Mutating a minibinder against a mobile element protein

The target is a mobile element protein from Bacilli.

Target sequence: MIKQLTDQSGILLTDITYIPLNHTWCYLASVYNPVTRRVIAYQLNTQMTKELATNVITQVMAQAVKPQIIHSDMGSQYTSDLFKNTLSKYGIKHSYSRKGQPGDNARIESFHSILKREYVNFQDFKTIHEAIAGIDNYIRWYNSDRISLVA

Starting binder sequence: MIRRRPDESLDEFIERAARRNFRRYRAFFNENGGKSSKGRRSSDEIERQFPRIYERMLRLLRRLLR

In silico complex, binder last:
Amino acid sequence: MIKQLTDQSGILLTDITYIPLNHTWCYLASVYNPVTRRVIAYQLNTQMTKELATNVITQVMAQAVKPQIIHSDMGSQYTSDLFKNTLSKYGIKHSYSRKGQPGDNARIESFHSILKREYVNFQDFKTIHEAIAGIDNYIRWYNSDRISLVA
Amino acid sequence: MIRRRPDESLDEFIERAARRNFRRYRAFFNENGGKSSKGRRSSDEIERQFPRIYERMLRLLRRLLR
Repeated sequence: MIKQLTDQSGILLTDITYIPLNHTWCYLASVYNPVTRRVIAYQLNTQMTKELATNVITQVMAQAVKPQIIHSDMGSQYTSDLFKNTLSKYGIKHSYSRKGQPGDNARIESFHSILKREYVNFQDFKTIHEAIAGIDNYIRWYNSDRISLVA
Repeated sequence: MIRRRPDESLDEFIERAARRNFRRYRAFFNENGGKSSKGRRSSDEIERQFPRIYERMLRLLRRLLR
């Protein structure tokens, strides 16, 4: 699945991961291009909602790049009517990982693991604003400077 | 973007790219990541993680370039 998706243009991955915040969690939704290895869109929120999952799609559509397929897991935020209707509105096909097929979302999961190992795990975020600012700085560095983008 | 030099073996390029990536990461970390607001990790614990981070960067480049 994922190898076939990366060999066919216009496929982006999306997922949500947990980020420690004070004595609780916040949630990072990301959209990731597995071919260029760039984060295309991201947003943090203190609540894991279907709006968090759809807002990053709106961010993608505001850019000049229009994907043919958005790939996700089968989490409730991605099977929601809001998410389905958002993709349908933009003419984007939805692909999803099924249980027992771990490779399908591996590259965005790898990005989230790298983000945590290189940056988040060294932080003690006290406010959502600290987390937003820090992760924004990391992602800008990741997209521009980190050598996962060798030509 | 980093490119292989004409007089550079593939292994030499991989090591140069990994060291450059790690140097840039250390600079980012010093500016943004080493100022955890309280007691999450000591300086010694943080320094012990850097070789592991370097090794992961090296493994990635080997996978991408070989």

All structures and outcomes here are computed predictions of the binding interface, and none has been measured.

Variant: I2V. Predicted verdict: neutral for binding. In the binder's N-terminal loop, I2 only grazes target I147 and V150. Valine, also branched but one carbon smaller, makes a backbone-to-backbone hydrogen bond with target S148. Such a bond needs no particular side chain, which may be why the swap matters so little. The starting design remains the baseline.

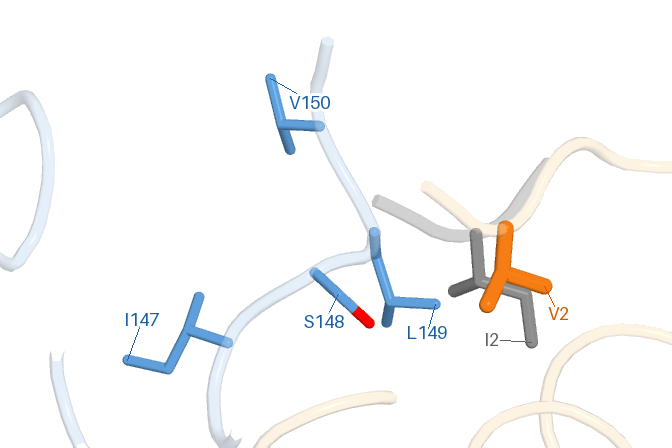
I2V near target I147, S148, L149 and V150, with the old side chain in gray, the new one in orange and target residues in blue. The close-ups each come from a single predicted structure, whose polar contacts are dashed; the text goes by what most predictions agree on, which may be fewer bonds.

For M1Q, predicted binding to the target is higher. The binder's first residue trades a nonpolar side chain for a polar amide and moves from target A151 to V150. Binder I2 gains a backbone hydrogen bond with V150, binder R3 settles against the same residue, and L60 in binder helix 2 reaches target I147. The benefit may come from a better alignment of the binder's N-terminus with the target's C-terminal tail. M1Q enters the baseline.

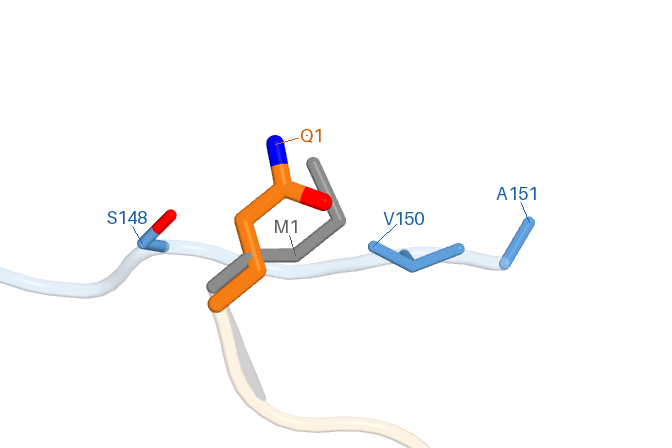
M1Q with target S148, V150 and A151.

For the binder carrying F28Y and L64R, predicted association is strongly disfavored relative to the baseline. F28, in binder helix 1, nestles among target Y119, N137, Y138 and W141, while L64, in helix 2, leans on target R37. The mutations add a hydroxyl to a largely aromatic site and a positive charge beside an arginine. The variant cannot be placed reliably on the target, and this pair alone does not show which mutation is responsible. It is dropped.

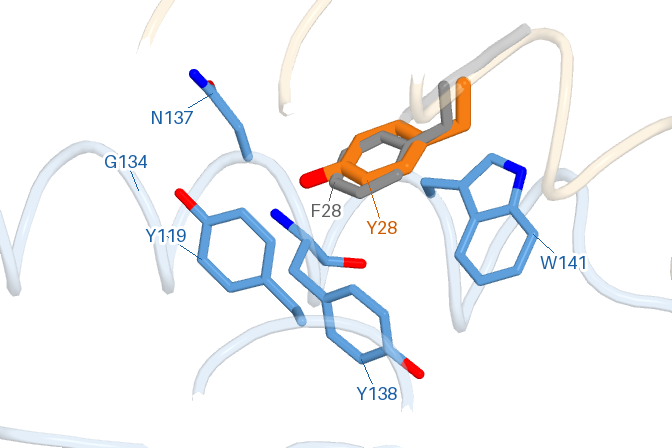
F28Y with target Y119, G134, N137, Y138 and W141.

Variant: R24V with L64I. Predicted verdict: strongly destabilizing for binding. R24, in binder helix 1, lies against target D145 and forms a salt bridge with it, which a short, uncharged valine cannot do. Isoleucine keeps binder position 64 hydrophobic but changes its shape next to target R37. No dependable binding mode emerges. Loss of the salt bridge is a plausible cause, although the mutations are not tested separately. Neither is kept.

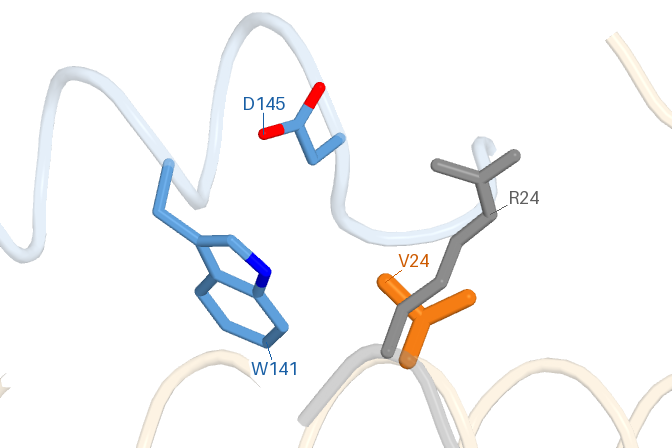
R24V with target W141 and D145.

For F28Y alone, predicted binding is much lower. The phenylalanine's contacts with target Y119, N137, Y138 and W141 give way to a complex too uncertain to interpret. On this baseline the added hydroxyl is therefore enough to cause a failure like that of the F28Y and L64R pair, though there are no new contacts to say why. The baseline is unchanged.

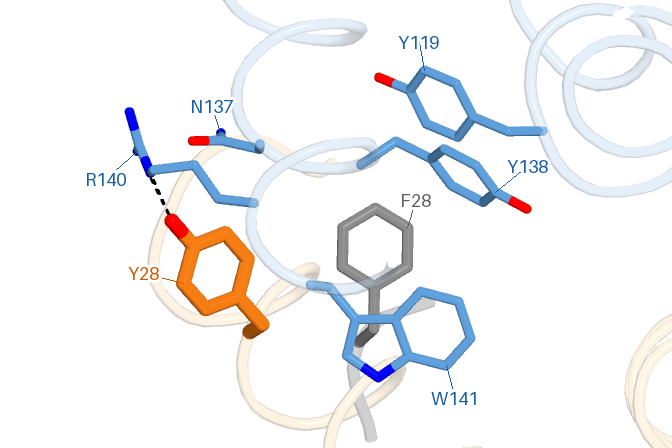
F28Y with target Y119, N137, Y138, R140 and W141.

With L61K, predicted association is strongly disfavored relative to the baseline. L61, in binder helix 2, rests against I147 and L149, both hydrophobic residues of the target's tail. With lysine there, the binder finds no well-defined position. A likely reason is the cost of bringing a charge against nonpolar side chains that cannot replace the water it sheds. L61 stays.

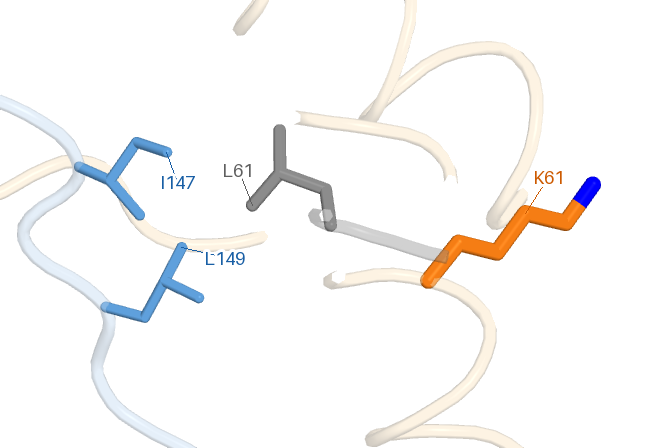
L61K, laid onto the earlier design's pose, with target I147 and L149.

Variant: L61A with L64R. Predicted verdict: neutral for binding. Alanine gives up target I147 and only brushes L149. Binder R64 touches target R37, despite their shared positive charge, and also reaches L149. Binder R20 and R24 gain contact with target I147, and R24 bonds to the backbone of target D145, while binder I2 and R3 release target V150 and binder N21 leaves target R146. These exchanges may offset one another, so a large side chain at 61 seems dispensable in this pairing. The baseline holds.

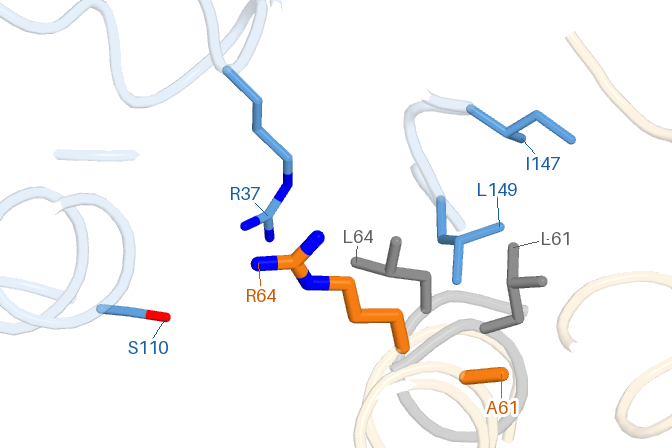
L61A and L64R with target R37, S110, I147 and L149.

For A17W with R40T, predicted binding is much lower. A17, in binder helix 1, just reaches target L149, and R40, in the loop between the binder's helices, has no consistent partner on the target. The variant yields no trustworthy complex. Tryptophan may be too bulky for the space around the alanine, but an effect of threonine on the loop cannot be excluded. Both are discarded.

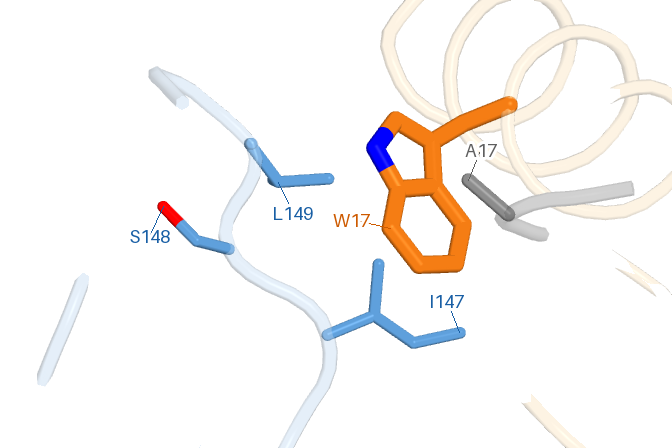
A17W with target I147, S148 and L149.

For the binder carrying Q49D, predicted association is disfavored relative to the baseline. Q49, in binder helix 2, lies against the ring of target F122, and aspartate keeps that contact, so the contacts alone do not explain the decline. A shorter, charged side chain may cover an aromatic surface less well than glutamine does. Q49 is retained.

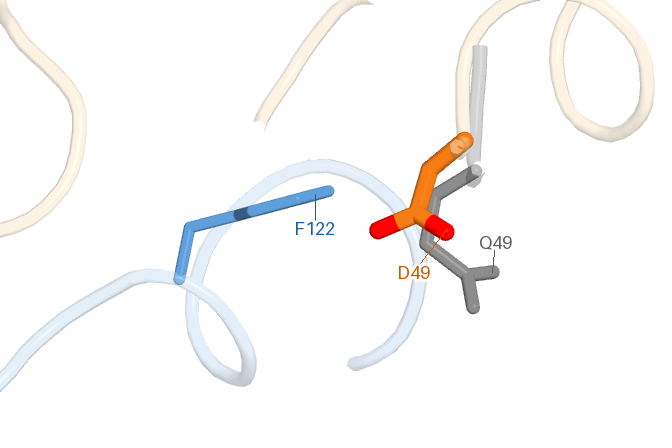
Q49D with target F122.

Variant: Y25H with F29Y. Predicted verdict: strongly destabilizing for binding. Both positions are in binder helix 1. Y25 sits against target E118 and W141 and hydrogen bonds to the E118 backbone, while F29 meets target F122. Histidine has a shorter reach than tyrosine, and F29Y adds a polar group to a contact between nonpolar rings. Either could contribute, since the variant has no reliable placement to inspect. Neither is carried forward.

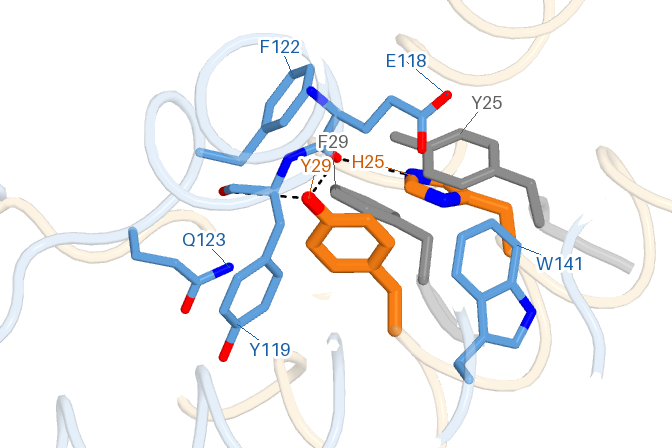
Y25H and F29Y with target E118, Y119, F122, Q123 and W141.

For Y25K, predicted binding is much lower. Lysine could in principle pair with the acid of target E118, but no convincing complex forms. The tyrosine's hydrogen bond goes to the backbone of E118, and its ring offers a flat surface to both E118 and target W141. A flexible, charged chain probably cannot reproduce that geometry. The baseline keeps Y25.

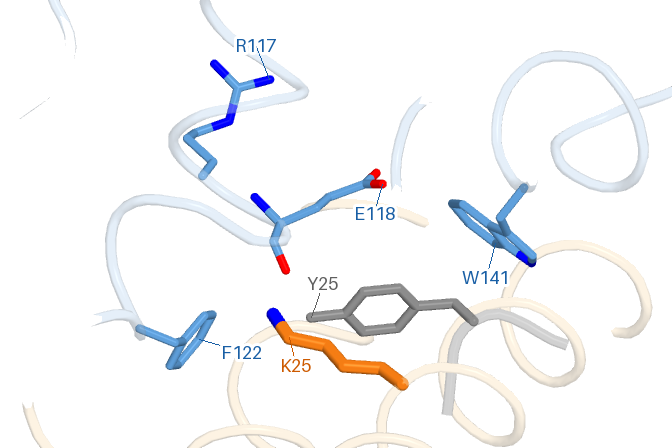
Y25K, laid onto the earlier design's pose, with target R117, E118, F122 and W141.

For the binder carrying F28Y and L60E, predicted association is strongly favored over the baseline. E60, in binder helix 2, preserves the leucine's contact with target I147 and adds a salt bridge to target R146. Y28 sits among target Y119, Y138 and W141, without the earlier N137 contact. The backbone of binder G33 gains a hydrogen bond to target Q123, and binder N21 loses touch with R146.

Because F28Y alone fares badly on the same baseline, L60E accounts for the reversal, perhaps by anchoring the binder well enough to accommodate the tyrosine. L60E is not tested alone, so whether Y28 helps or is merely tolerated stays open. Both mutations enter the baseline.

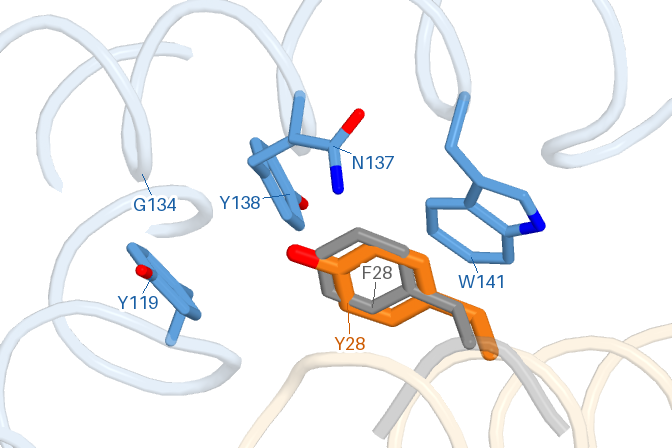
F28Y with target Y119, G134, N137, Y138 and W141.

Variant: Q49N. Predicted verdict: strongly destabilizing for binding. Asparagine keeps the amide and still touches target F122. Farther away, binder I2 loses its backbone bonds to target S148 and V150 and its contact with L149, while binder R20 and L64 pick up target I147 and L149, respectively. The local contact does not explain so large a drop. Still, asparagine and aspartate are both a carbon shorter than glutamine, which suggests that reach matters here regardless of charge. Q49 stays.

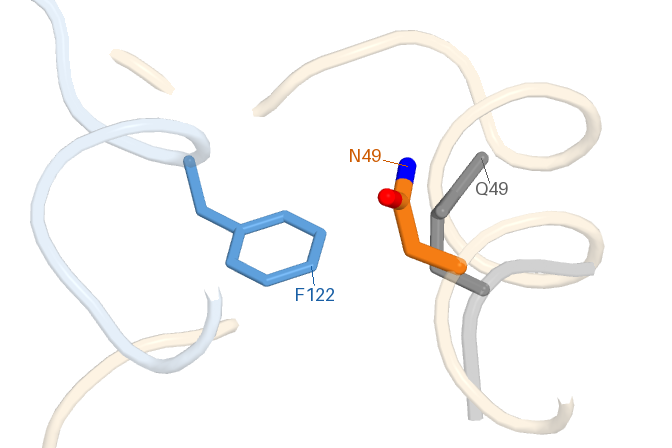
Q49N with target F122.

For E60Q, predicted binding is much lower. Glutamine has nearly the shape of glutamate without its charge. The salt bridge to target R146 becomes a hydrogen bond, and the side chain shifts from target I147 to I114. Binder R20 and R24 gain contact with I147, but R24 loses its salt bridge to target D145, and binder I2 its backbone bonds to target S148 and V150. This points to the negative charge as the useful feature of E60, which is retained.

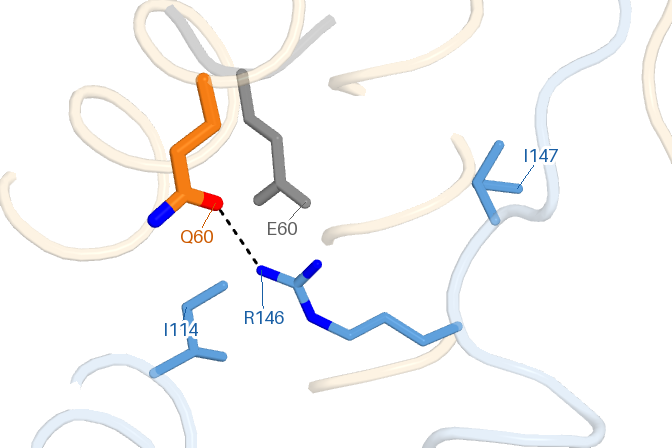
E60Q with target I114, R146 and I147.

With R24K, S36Y and M57Q together, predicted association is favored over the baseline. K24 stays against target D145, with a hydrogen bond to its backbone in place of the salt bridge. In the binder's central loop, S36 offers only a hydrogen bond to the backbone of target D124. Y36 bonds through its own backbone to target Q123 and D124 and spreads across Q123, F125, E130 and G134. In binder helix 2, M57 skims target E118 and R146, whereas Q57 hydrogen bonds to E118.

Binder Y28 also gains hydrogen bonds to target N137 and the Y138 backbone, and binder I53 reaches target R117. In exchange, binder I2 loses its bond to target V150, and binder N21 its hold on target I147. Broader coverage by the tyrosine and a polar partner for E118 are both plausible benefits, but no mutation can be credited individually. All three enter the baseline.

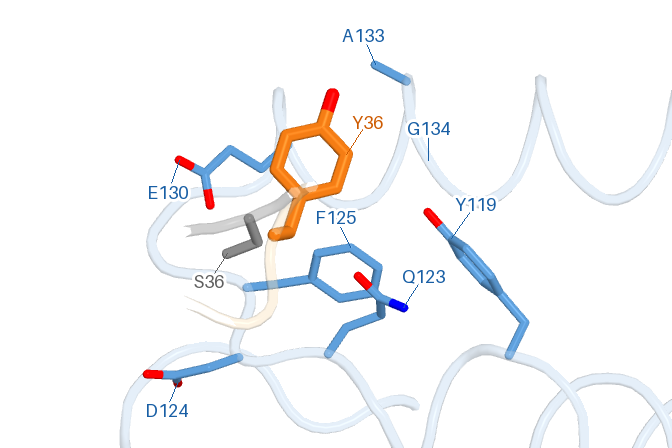
S36Y with target Y119, Q123, D124, F125, E130, A133 and G134.

Variant: L64R. Predicted verdict: neutral for binding. Near the end of binder helix 2, arginine keeps the contact with target R37 and adds I147, but brings its positive charge close to target R37 and R146. Binder I2 and N21 regain their bonds to the target's tail, while binder R41 and I53 lose contact with target F122 and R117, respectively. The added contacts may roughly cancel the losses and the repulsion. The baseline keeps L64.

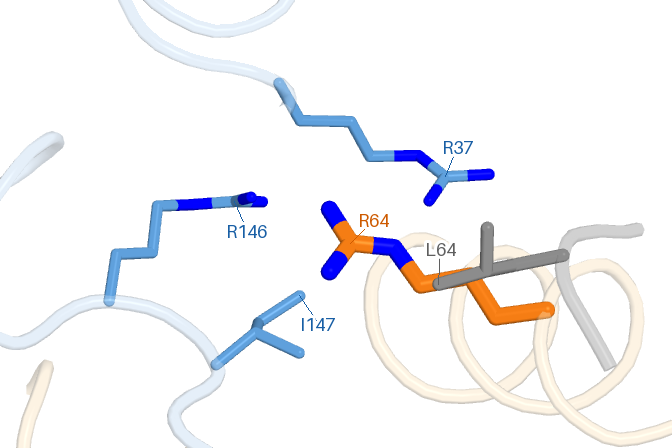
L64R with target R37, R146 and I147.

For N21S, F29L and Q57E together, predicted binding is much lower, and the binder shifts on the target. S21, in helix 1, rests on target I147, where asparagine makes only glancing contact. L29 gives up target F122 and scarcely reaches E118. E57 abandons the hydrogen bond to E118 for contact with target I114 and a salt bridge to target R146. Binder I2, R20 and K24 gather on I147, as K24 leaves target D145 and binder Y28 loses its bond to the backbone of target Y138.

Removing the ring from F122 and placing an acid near E118 could each promote the shift. The new salt bridge evidently does not make up the difference, and the variant is dropped.

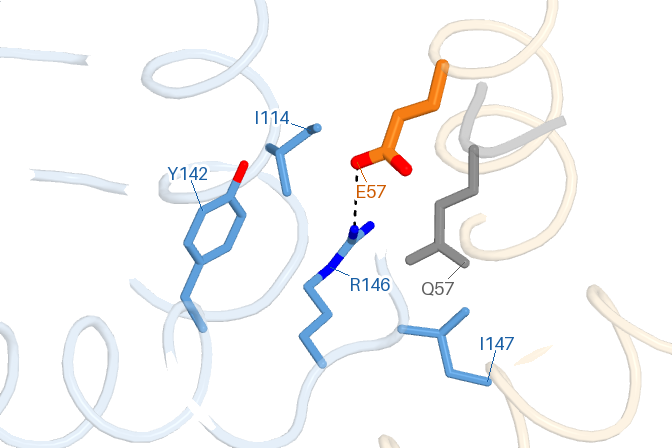
Q57E, with the old binder laid onto the new pose, beside target I114, Y142, R146 and I147.

For the binder carrying I2T, A17I and E60Y, predicted association is strongly disfavored relative to the baseline. Binder I2 lies against target L149, binder A17 sits at the edge of that same residue, and binder E60 pairs with target R146 while touching I147. The variant's placement is too uncertain to give new contacts. Losing the charge at 60 fits the E60Q result, though a more polar residue at 2 or a bulkier one at 17 may also matter. None is kept.

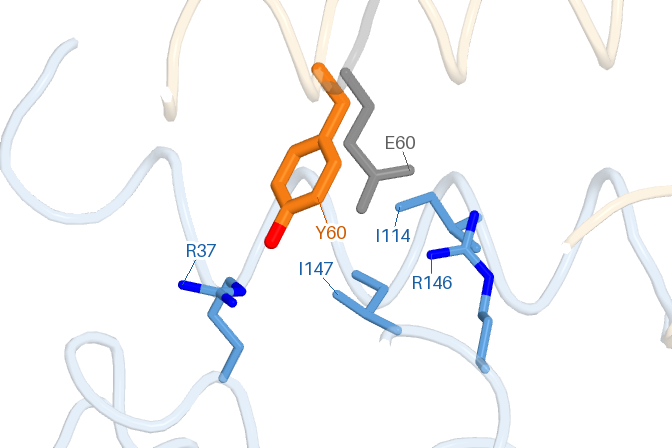
E60Y, laid onto the earlier design's pose, with target R37, I114, R146 and I147.

Variant: G39S with R40K. Predicted verdict: neutral for binding. Both lie in the binder's central loop, where position 39 makes no lasting target contact as either glycine or serine. In this baseline R40 forms a salt bridge with target D124, which lysine does not maintain. Binder I2 and N21 recover their bonds to target V150 and I147, while binder R41 and I53 slip off target F122 and R117. The D124 bridge seems either minor or compensated by these changes. The baseline is unchanged.

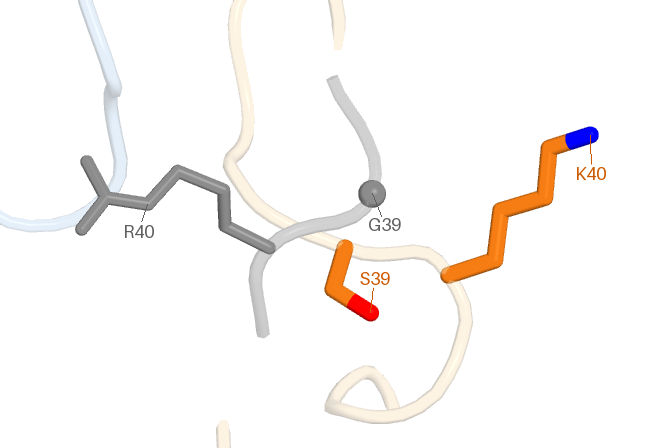
G39S and R40K, with the old binder laid onto the new pose and no target residue near enough to draw.

The best design overall carries M1Q, R24K, F28Y, S36Y, M57Q and L60E. Its predicted binding is far better than that of the starting design, and its interface is modelled with confidence.

Final binder sequence: QIRRRPDESLDEFIERAARRNFRKYRAYFNENGGKYSKGRRSSDEIERQFPRIYERQLRELRRLLR

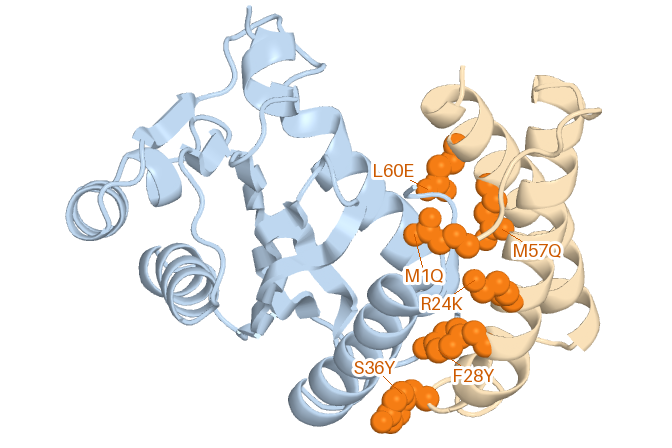
The whole final complex, with the target in pale blue, the binder in pale orange and the side chains that differ from the start as orange spheres.

Against this target, the predictions favor an aromatic face on binder helix 1. Tyrosine at 25 meets target E118 and W141, a ring at 28 meets target Y138 and W141, and phenylalanine at 29 meets target F122, although 29 is only ever changed alongside other positions. Tyrosine at 28 succeeds only with glutamate at 60. Binder R41, I46, Q49 and I53 also surround F122, and position 49 favors glutamine over its shorter relatives.

Around that core, the clearest preference is for a negative charge at binder position 60, opposite target R146. Glutamine is favored at position 1, beside the target's tail. Lysine at 24 near target D145, tyrosine at 36 across target Q123, F125, E130 and G134, and glutamine at 57 facing target E118 are favored as a set. Binder position 61 is best kept nonpolar near target L149, while 2, 39 and 40 tolerate the conservative swaps I2V, G39S and R40K, and 64 accepts arginine.

The predictions argue against lysine at binder positions 25 or 61, a shortened side chain at 49 and removal of the charge at 60. They also caution against gaining a new salt bridge at the cost of established contacts with target F122, Y138 and D145.